Side-chain changes in a nanobody designed against FliS

FliS is a flagellar secretion chaperone, here from Bacillales, that escorts flagellin before its export. The site is a helical surface where hydrophobic side chains lie among polar and acidic ones.

Target sequence: MINSPYQKYQQSSVQTATSSQLVIMLYEGAIRFTKAGIEGIKKRNYEMANNNLKKAQAIIHELIASLNHNYEISKNLVVIYEYMLHLLIQSNVKKDEALANEVLEHLSELREAWKQAAKQSVGQLQTGAGSF

Starting nanobody: EVQLVESGGGTVQPGGSLRLSCEVSGTISKINIVGWDRQAPGKQRELVATIASTGRIDYADSVKGRFAISRDKDKNTVYLEMNNLKPEDTAVYYCDVPQYSIRTLTSIRSWGQGTQVTVSS

All structures and binding effects here are computed, not measured. Residues are numbered sequentially along each chain, without an antibody scheme.

In the starting model, the binder's CDR3 provides much of the interface. Its Tyr100 lies against Asn76 and Val79 of FliS, its Ile102 against the target's Ile80, His106, Glu109 and Leu110, and its Leu105 against a target patch including Ile73 and Leu77. In CDR1, Lys30 forms a salt bridge with FliS Glu102, Ile31 meets FliS Ile80 and Tyr83, and Ile33 meets FliS Val79. Thr54 of CDR2 rests on the target's Tyr83 and His86. Each variant is made from the best design so far, the parent, and compared with it.

With proline 98 changed to aspartate, predicted binding appears greatly enhanced. Neither residue at this CDR3 position holds a steady contact with FliS, although the binder's Ser107 gains a hydrogen bond to the target's Asn76. Proline restricts the backbone, so removing it may let the loop settle better, but the contacts alone hardly explain so large a gain. This variant becomes the parent.

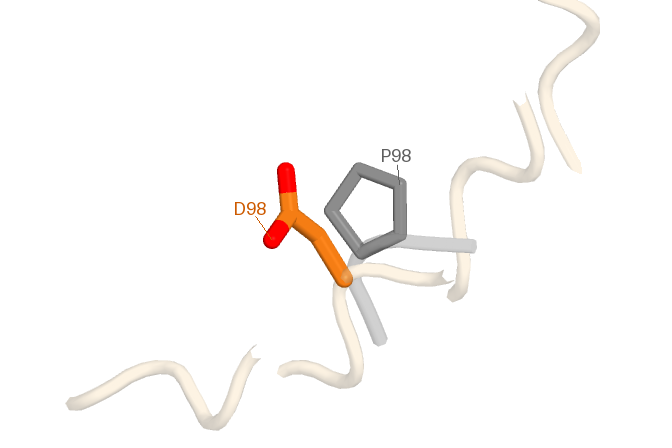
Proline 98 to aspartate, with the old side chain gray and the new one orange; target residues, blue in close-ups, are too distant to appear here. Here and below, any dashes link polar atoms that lie close in one sampled model; the text follows the consensus of the predictions, so the two can differ.

Assuming the binder acquires lysine 30 to tyrosine and serine 53 to leucine, the complex is predicted to be far less stable. The variant cannot be placed reliably on FliS. Tyrosine cannot keep the salt bridge to the target's Glu102, and leucine adds bulk where serine only grazes the target's Tyr83. Either could be responsible, and the parent stays.

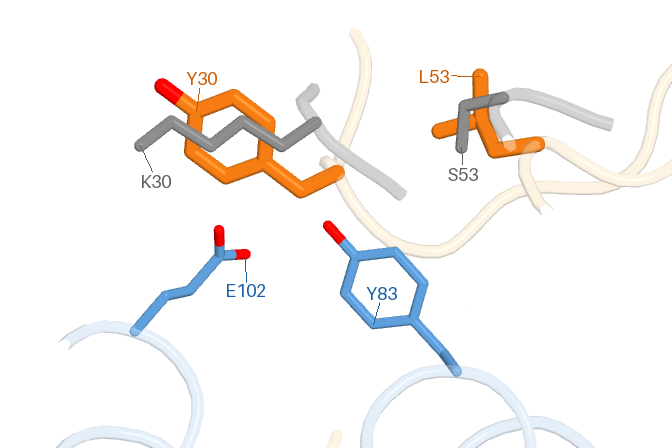
Lysine 30 to tyrosine and serine 53 to leucine, with FliS Tyr83 and Glu102.

For the isoleucine 33 to leucine variant, modelled affinity is lower than the parent's. The contact with FliS Val79 disappears. The two side chains are equal in size and differ in where they branch, so this spot seems to need shape as well as hydrophobicity. Isoleucine is retained.

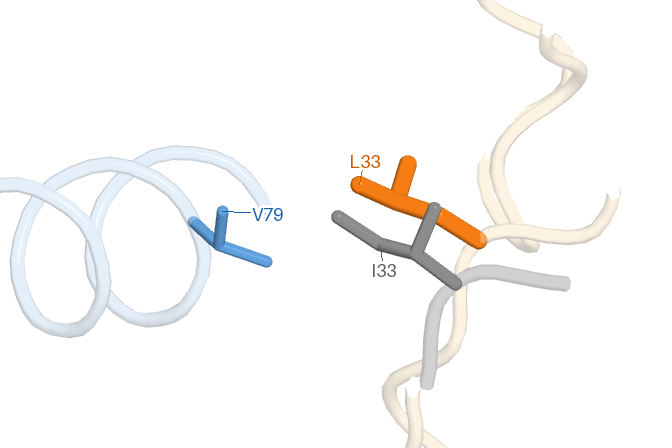
Isoleucine 33 to leucine, with FliS Val79.

Swap threonine 54 to glycine and tyrosine 100 to phenylalanine, and the nanobody is predicted to bind more strongly. Glycine gives up most of the packing on FliS Tyr83 and His86, but the neighbouring binder residue, Ser53, now settles against that tyrosine. Phenylalanine still covers the target's Asn76 and Val79 without the hydroxyl. The binder's Ile102 also gains a backbone hydrogen bond to FliS Tyr9, and its Leu105 reaches FliS Lys8. The benefit may lie in these small adjustments, and neither substitution can take sole credit. Both are carried forward.

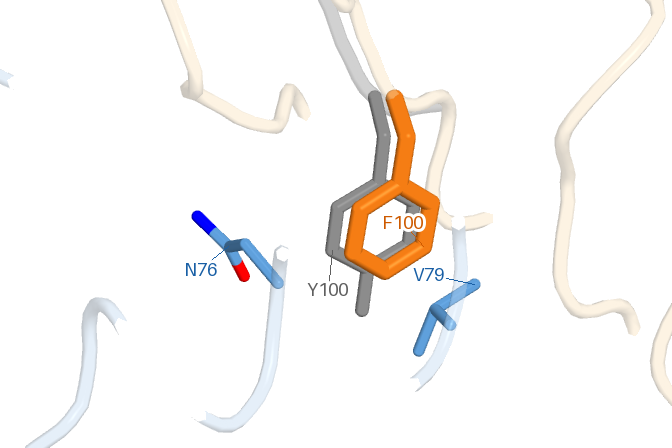
Tyrosine 100 to phenylalanine beside FliS Asn76 and Val79, with the old binder laid onto the new pose.

In the presence of lysine 30 to arginine, glycine 54 to tyrosine, phenylalanine 100 to tyrosine and leucine 105 to tyrosine, computed binding appears sharply diminished. Arginine keeps the bridge to FliS Glu102, and the new Tyr54 hydrogen-bonds to FliS Glu82. The binder's Tyr105 trades the target's Lys8 and Tyr9 for Leu110 and Ala113, while its Ile31, Ser53 and Ile102 all lose contacts. A bulky ring at 105 may unsettle the fit, though that is not isolated here. The variant is dropped.

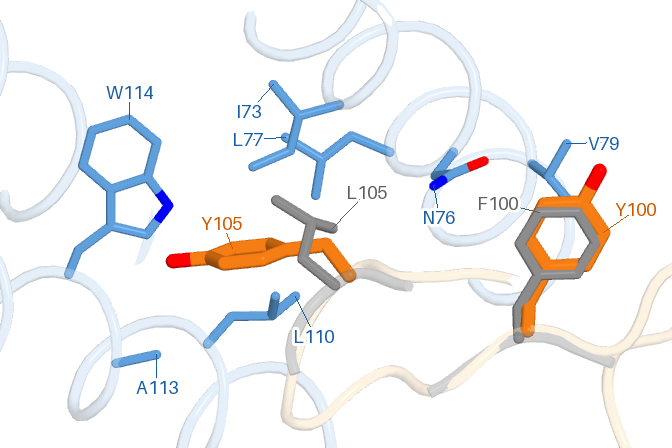
Leucine 105 and phenylalanine 100 each to tyrosine, with FliS Ile73, Asn76, Leu77, Val79, Leu110 and Ala113.

If the binder takes on lysine 30 to arginine, glycine 54 to threonine, arginine 56 to lysine and isoleucine 102 to leucine, the complex is expected to be much less stable. The nanobody adopts a different pose. Its Arg30 leaves FliS Glu102 for His106 and Glu109, its Lys56 pairs with FliS Glu82, and its Leu102 lacks the backbone bond to FliS Tyr9. The new salt bridges apparently do not make up for the original arrangement, and the parent stands.

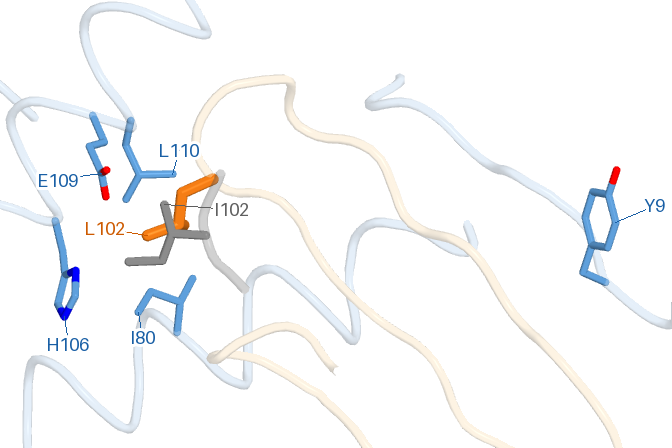
Isoleucine 102 to leucine, with FliS Tyr9, Ile80, His106, Glu109 and Leu110.

The variant combining glycine 54 to threonine, aspartate 58 to threonine, glutamine 99 to aspartate and isoleucine 108 to leucine has lower predicted affinity than the parent. Of these residues only Thr54 steadily touches FliS, at Tyr83. The pose shifts, moving the binder's Phe100 from the target's Val79 onto Ile73 and Ile80 and breaking the backbone bond to the target's Tyr9. Threonine may nudge the nanobody over, but the other substitutions could act through loop shape. None is kept.

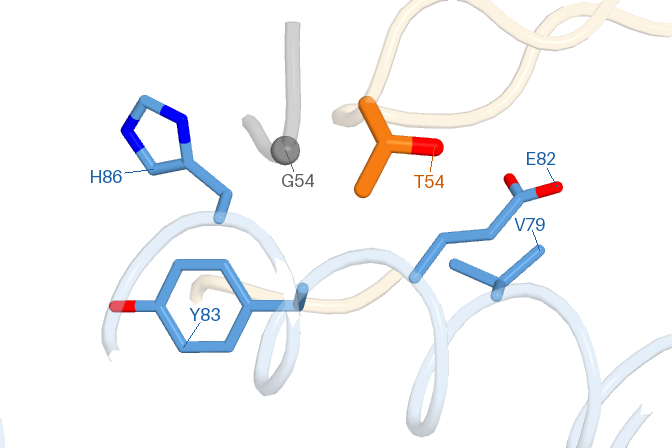
Glycine 54 to threonine, with FliS Val79, Glu82, Tyr83 and His86.

Change isoleucine 102 to valine, and the nanobody is predicted to bind about as well as the parent. Valine preserves the packing on FliS Ile80, His106, Glu109 and Leu110 and the backbone bond to Tyr9, though the binder's Leu105 loses touch with FliS Lys8. Isoleucine's extra carbon seems dispensable, but without a gain the parent is unchanged.

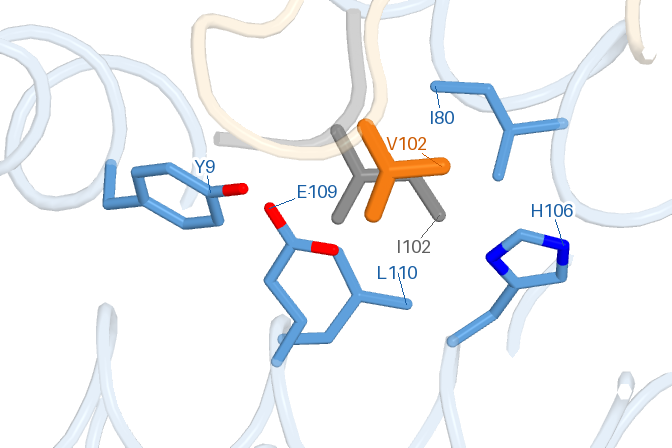
Isoleucine 102 to valine, with FliS Tyr9, Ile80, His106, Glu109 and Leu110.

With glycine 54 to threonine and isoleucine 102 to proline in place, modelled binding appears diminished. Proline still meets FliS Ile80 and Leu110 but loses His106, Glu109 and the backbone bond to Tyr9, plausibly because its ring is compact and constrains the main chain. Threonine lies on the target's Val79 and Tyr83. The pose shifts, bringing new CDR1 contacts but separating the binder's Phe100 from FliS Val79 and its Arg103 from FliS Glu109. Both substitutions are discarded.

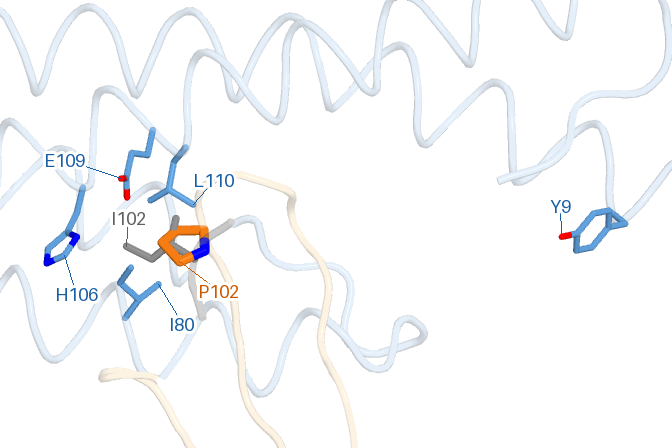
Isoleucine 102 to proline, with FliS Tyr9, Ile80, His106, Glu109 and Leu110.

Should the binder acquire isoleucine 31 to arginine and isoleucine 102 to valine, the complex is predicted to be far less stable. Arginine abandons FliS Val79 and Tyr83 to bond with His106 and Glu109. In the shifted pose, valine retains only the target's Glu109 and Leu110. Since valine alone is about neutral, arginine is the likely cause, perhaps because satisfying its charge draws CDR1 off a hydrophobic patch. The parent remains.

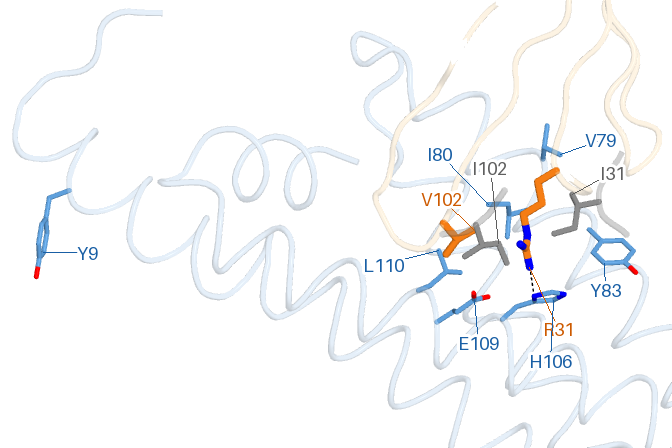
Isoleucine 102 to valine and isoleucine 31 to arginine, with FliS Val79, Ile80, Tyr83, His106, Glu109 and Leu110.

For arginine 56 to asparagine, computed affinity is lower than the parent's. Both side chains at this CDR2 position only brush FliS Glu82, so the contacts do not explain the loss. A long, positive side chain may attract that carboxylate even without close pairing. Arginine stays.

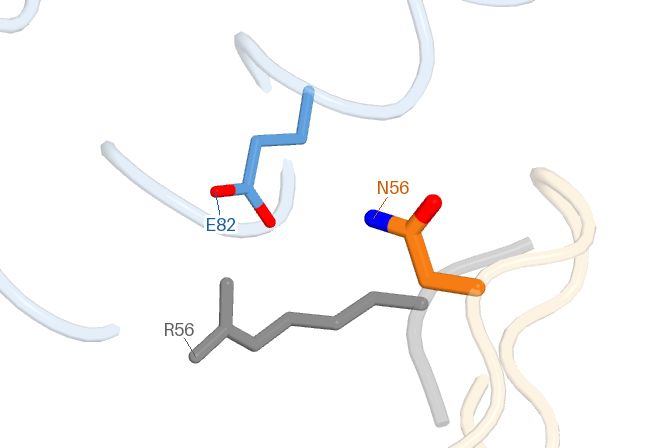
Arginine 56 to asparagine, with FliS Glu82.

Introduce arginine 103 to lysine and serine 107 to threonine, and the nanobody ends up a weaker binder in the prediction. Lysine loses arginine's backbone hydrogen bond to FliS Glu109, while threonine, like serine, only skims FliS Asn76. The binder's Ile102 and Leu105 also lose their hold on the target's Lys8 and Tyr9 segment. These conservative substitutions seem together to disturb how CDR3 sits, and neither is adopted.

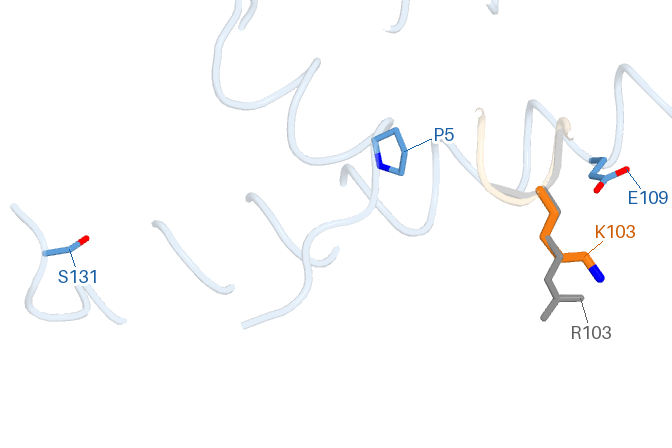
Arginine 103 to lysine, with FliS Pro5, Glu109 and Ser131.

In the presence of isoleucine 31 to leucine and serine 101 to asparagine, predicted binding appears greatly diminished. No dependable pose emerges. In the parent, Ile31 fits against FliS Val79, Ile80 and Tyr83, and Ser101 lightly touches that same Ile80. Altered branching or added bulk could spoil this shared patch, but the two cannot be separated. The parent is kept.

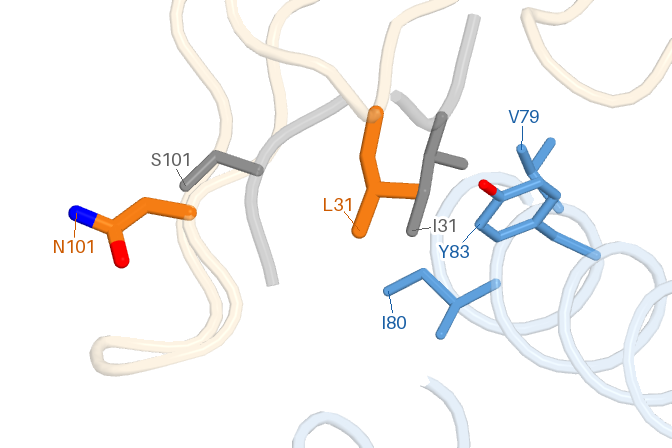
Isoleucine 31 to leucine and serine 101 to asparagine, with FliS Val79, Ile80 and Tyr83.

Given glycine 54 to threonine, aspartate 98 to proline, glutamine 99 to aspartate and phenylalanine 100 to tyrosine, the complex is expected to be far less stable. Its geometry is too uncertain to assign contacts. This is simply the starting nanobody with Asp99, so the loss agrees with undoing the earlier gains, although the new aspartate may contribute. The variant is set aside.

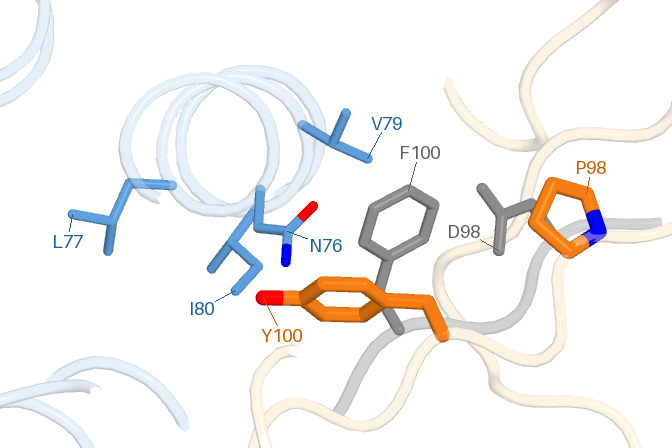
Phenylalanine 100 to tyrosine and aspartate 98 to proline, laid onto the earlier design's pose, with FliS Asn76, Leu77, Val79 and Ile80.

The variant carrying glycine 54 to tyrosine, phenylalanine 100 to tyrosine, isoleucine 102 to valine and serine 107 to lysine has higher predicted affinity than the parent. Where glycine scarcely reaches FliS, tyrosine packs against its Glu82, Tyr83 and His86, with a hydrogen bond to Glu82 and a backbone one to His86. Lysine extends to a salt bridge with the target's Glu72. The binder's Tyr100 and Val102 keep their predecessors' packing, although the bond to FliS Tyr9 goes and the binder's Ile31 and Ser53 lose some packing.

The same two tyrosines appear in the earlier variant with Arg30 and Tyr105, which fares far worse, so they do not guarantee a gain. The CDR2 ring and the new charge pair are plausible contributors, but neither is tested alone. All four substitutions pass into the new parent.

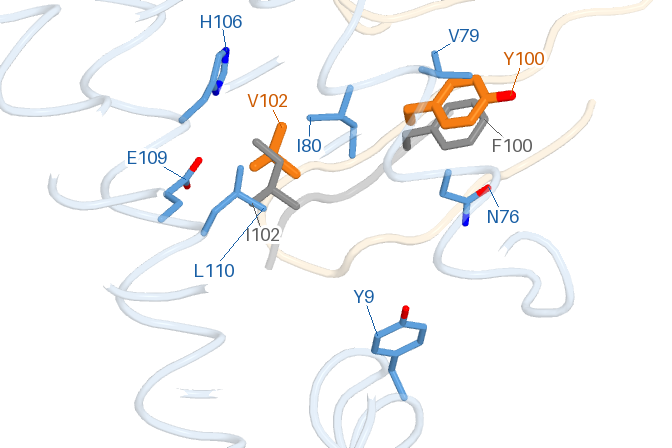
Isoleucine 102 to valine and phenylalanine 100 to tyrosine, with FliS Asn76, Val79, Ile80, His106, Glu109 and Leu110.

Swap serine 101 to aspartate, and the nanobody is modelled as binding much like the parent. Either residue only grazes FliS Ile80, and the binder's Arg103 picks up packing against FliS Glu109. The position seems peripheral enough to tolerate a charge, but the substitution is not carried forward.

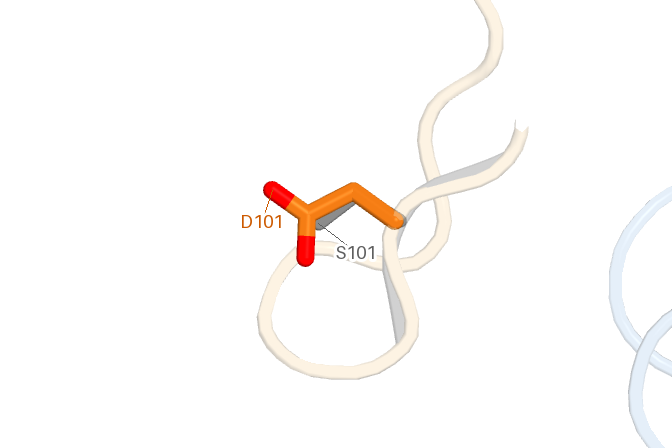
Serine 101 to aspartate, with no target residue near enough to be drawn.

With isoleucine 31 to phenylalanine, serine 53 to glycine, tyrosine 100 to histidine and threonine 104 to serine, computed binding appears strongly diminished. Phenylalanine spreads over FliS Ile80, Tyr83 and His106, while the binder's Val102 loses that histidine, which suggests competition for space. The new His100 keeps tyrosine's packing and adds a hydrogen bond to FliS Asn76, and the other two positions make little contact before or after. These contacts do not readily account for so large a drop, and the parent holds.

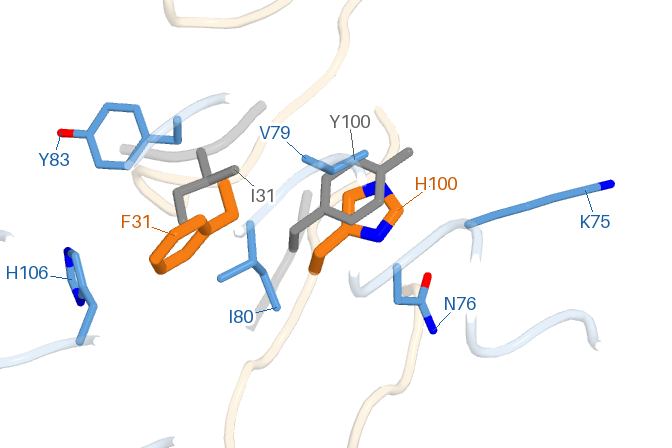
Tyrosine 100 to histidine and isoleucine 31 to phenylalanine, with FliS Asn76, Val79, Ile80, Tyr83 and His106.

The best design overall therefore differs from the start by threonine 54 to tyrosine, proline 98 to aspartate, isoleucine 102 to valine and serine 107 to lysine. It is predicted to bind far better than the starting nanobody, with a confidently modelled interface.

Final sequence: EVQLVESGGGTVQPGGSLRLSCEVSGTISKINIVGWDRQAPGKQRELVATIASYGRIDYADSVKGRFAISRDKDKNTVYLEMNNLKPEDTAVYYCDVDQYSVRTLTKIRSWGQGTQVTVSS

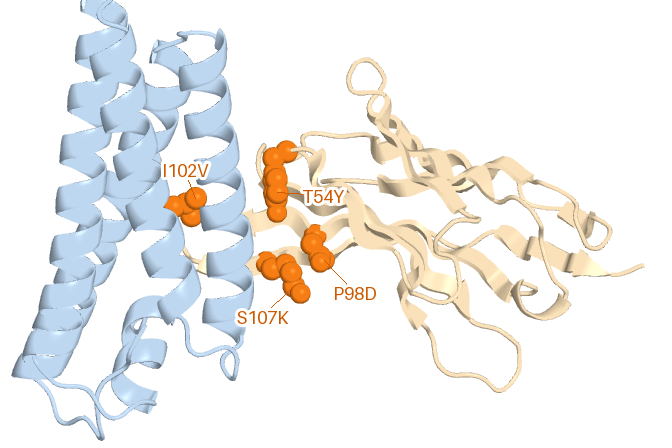
The final complex, with FliS pale blue, the binder pale orange and side chains that differ from the start as orange spheres.

Against this face of FliS, the predictions favor a CDR3 that supplies a closely fitted hydrophobic core. That means tyrosine or phenylalanine at 100 over the target's Asn76 and Val79, isoleucine or valine at 102 against its Ile80 and Leu110, and leucine at 105 against its Ile73 and Leu77. Aspartate in place of proline at binder position 98 is the clearest single gain, despite making no steady contact in the best design. CDR1 does best with isoleucines at 31 and 33, and in CDR2 both glycine and tyrosine at 54 appear in improved designs. Around the core, the favored design sets positive side chains against FliS glutamates, pairing the binder's Lys30, Arg56 and Lys107 with the target's Glu102, Glu82 and Glu72, respectively.

The predictions argue against leucine at binder position 33, asparagine at 56 and proline at 98. Less directly, because the substitutions come in combinations, they discourage replacing the binder's Lys30, Ile31, Arg103 or Leu105, restoring threonine at 54, or putting leucine or proline at 102. Every variant that moves the nanobody to a shifted or different pose is predicted to bind worse, even when it gains hydrogen bonds or salt bridges.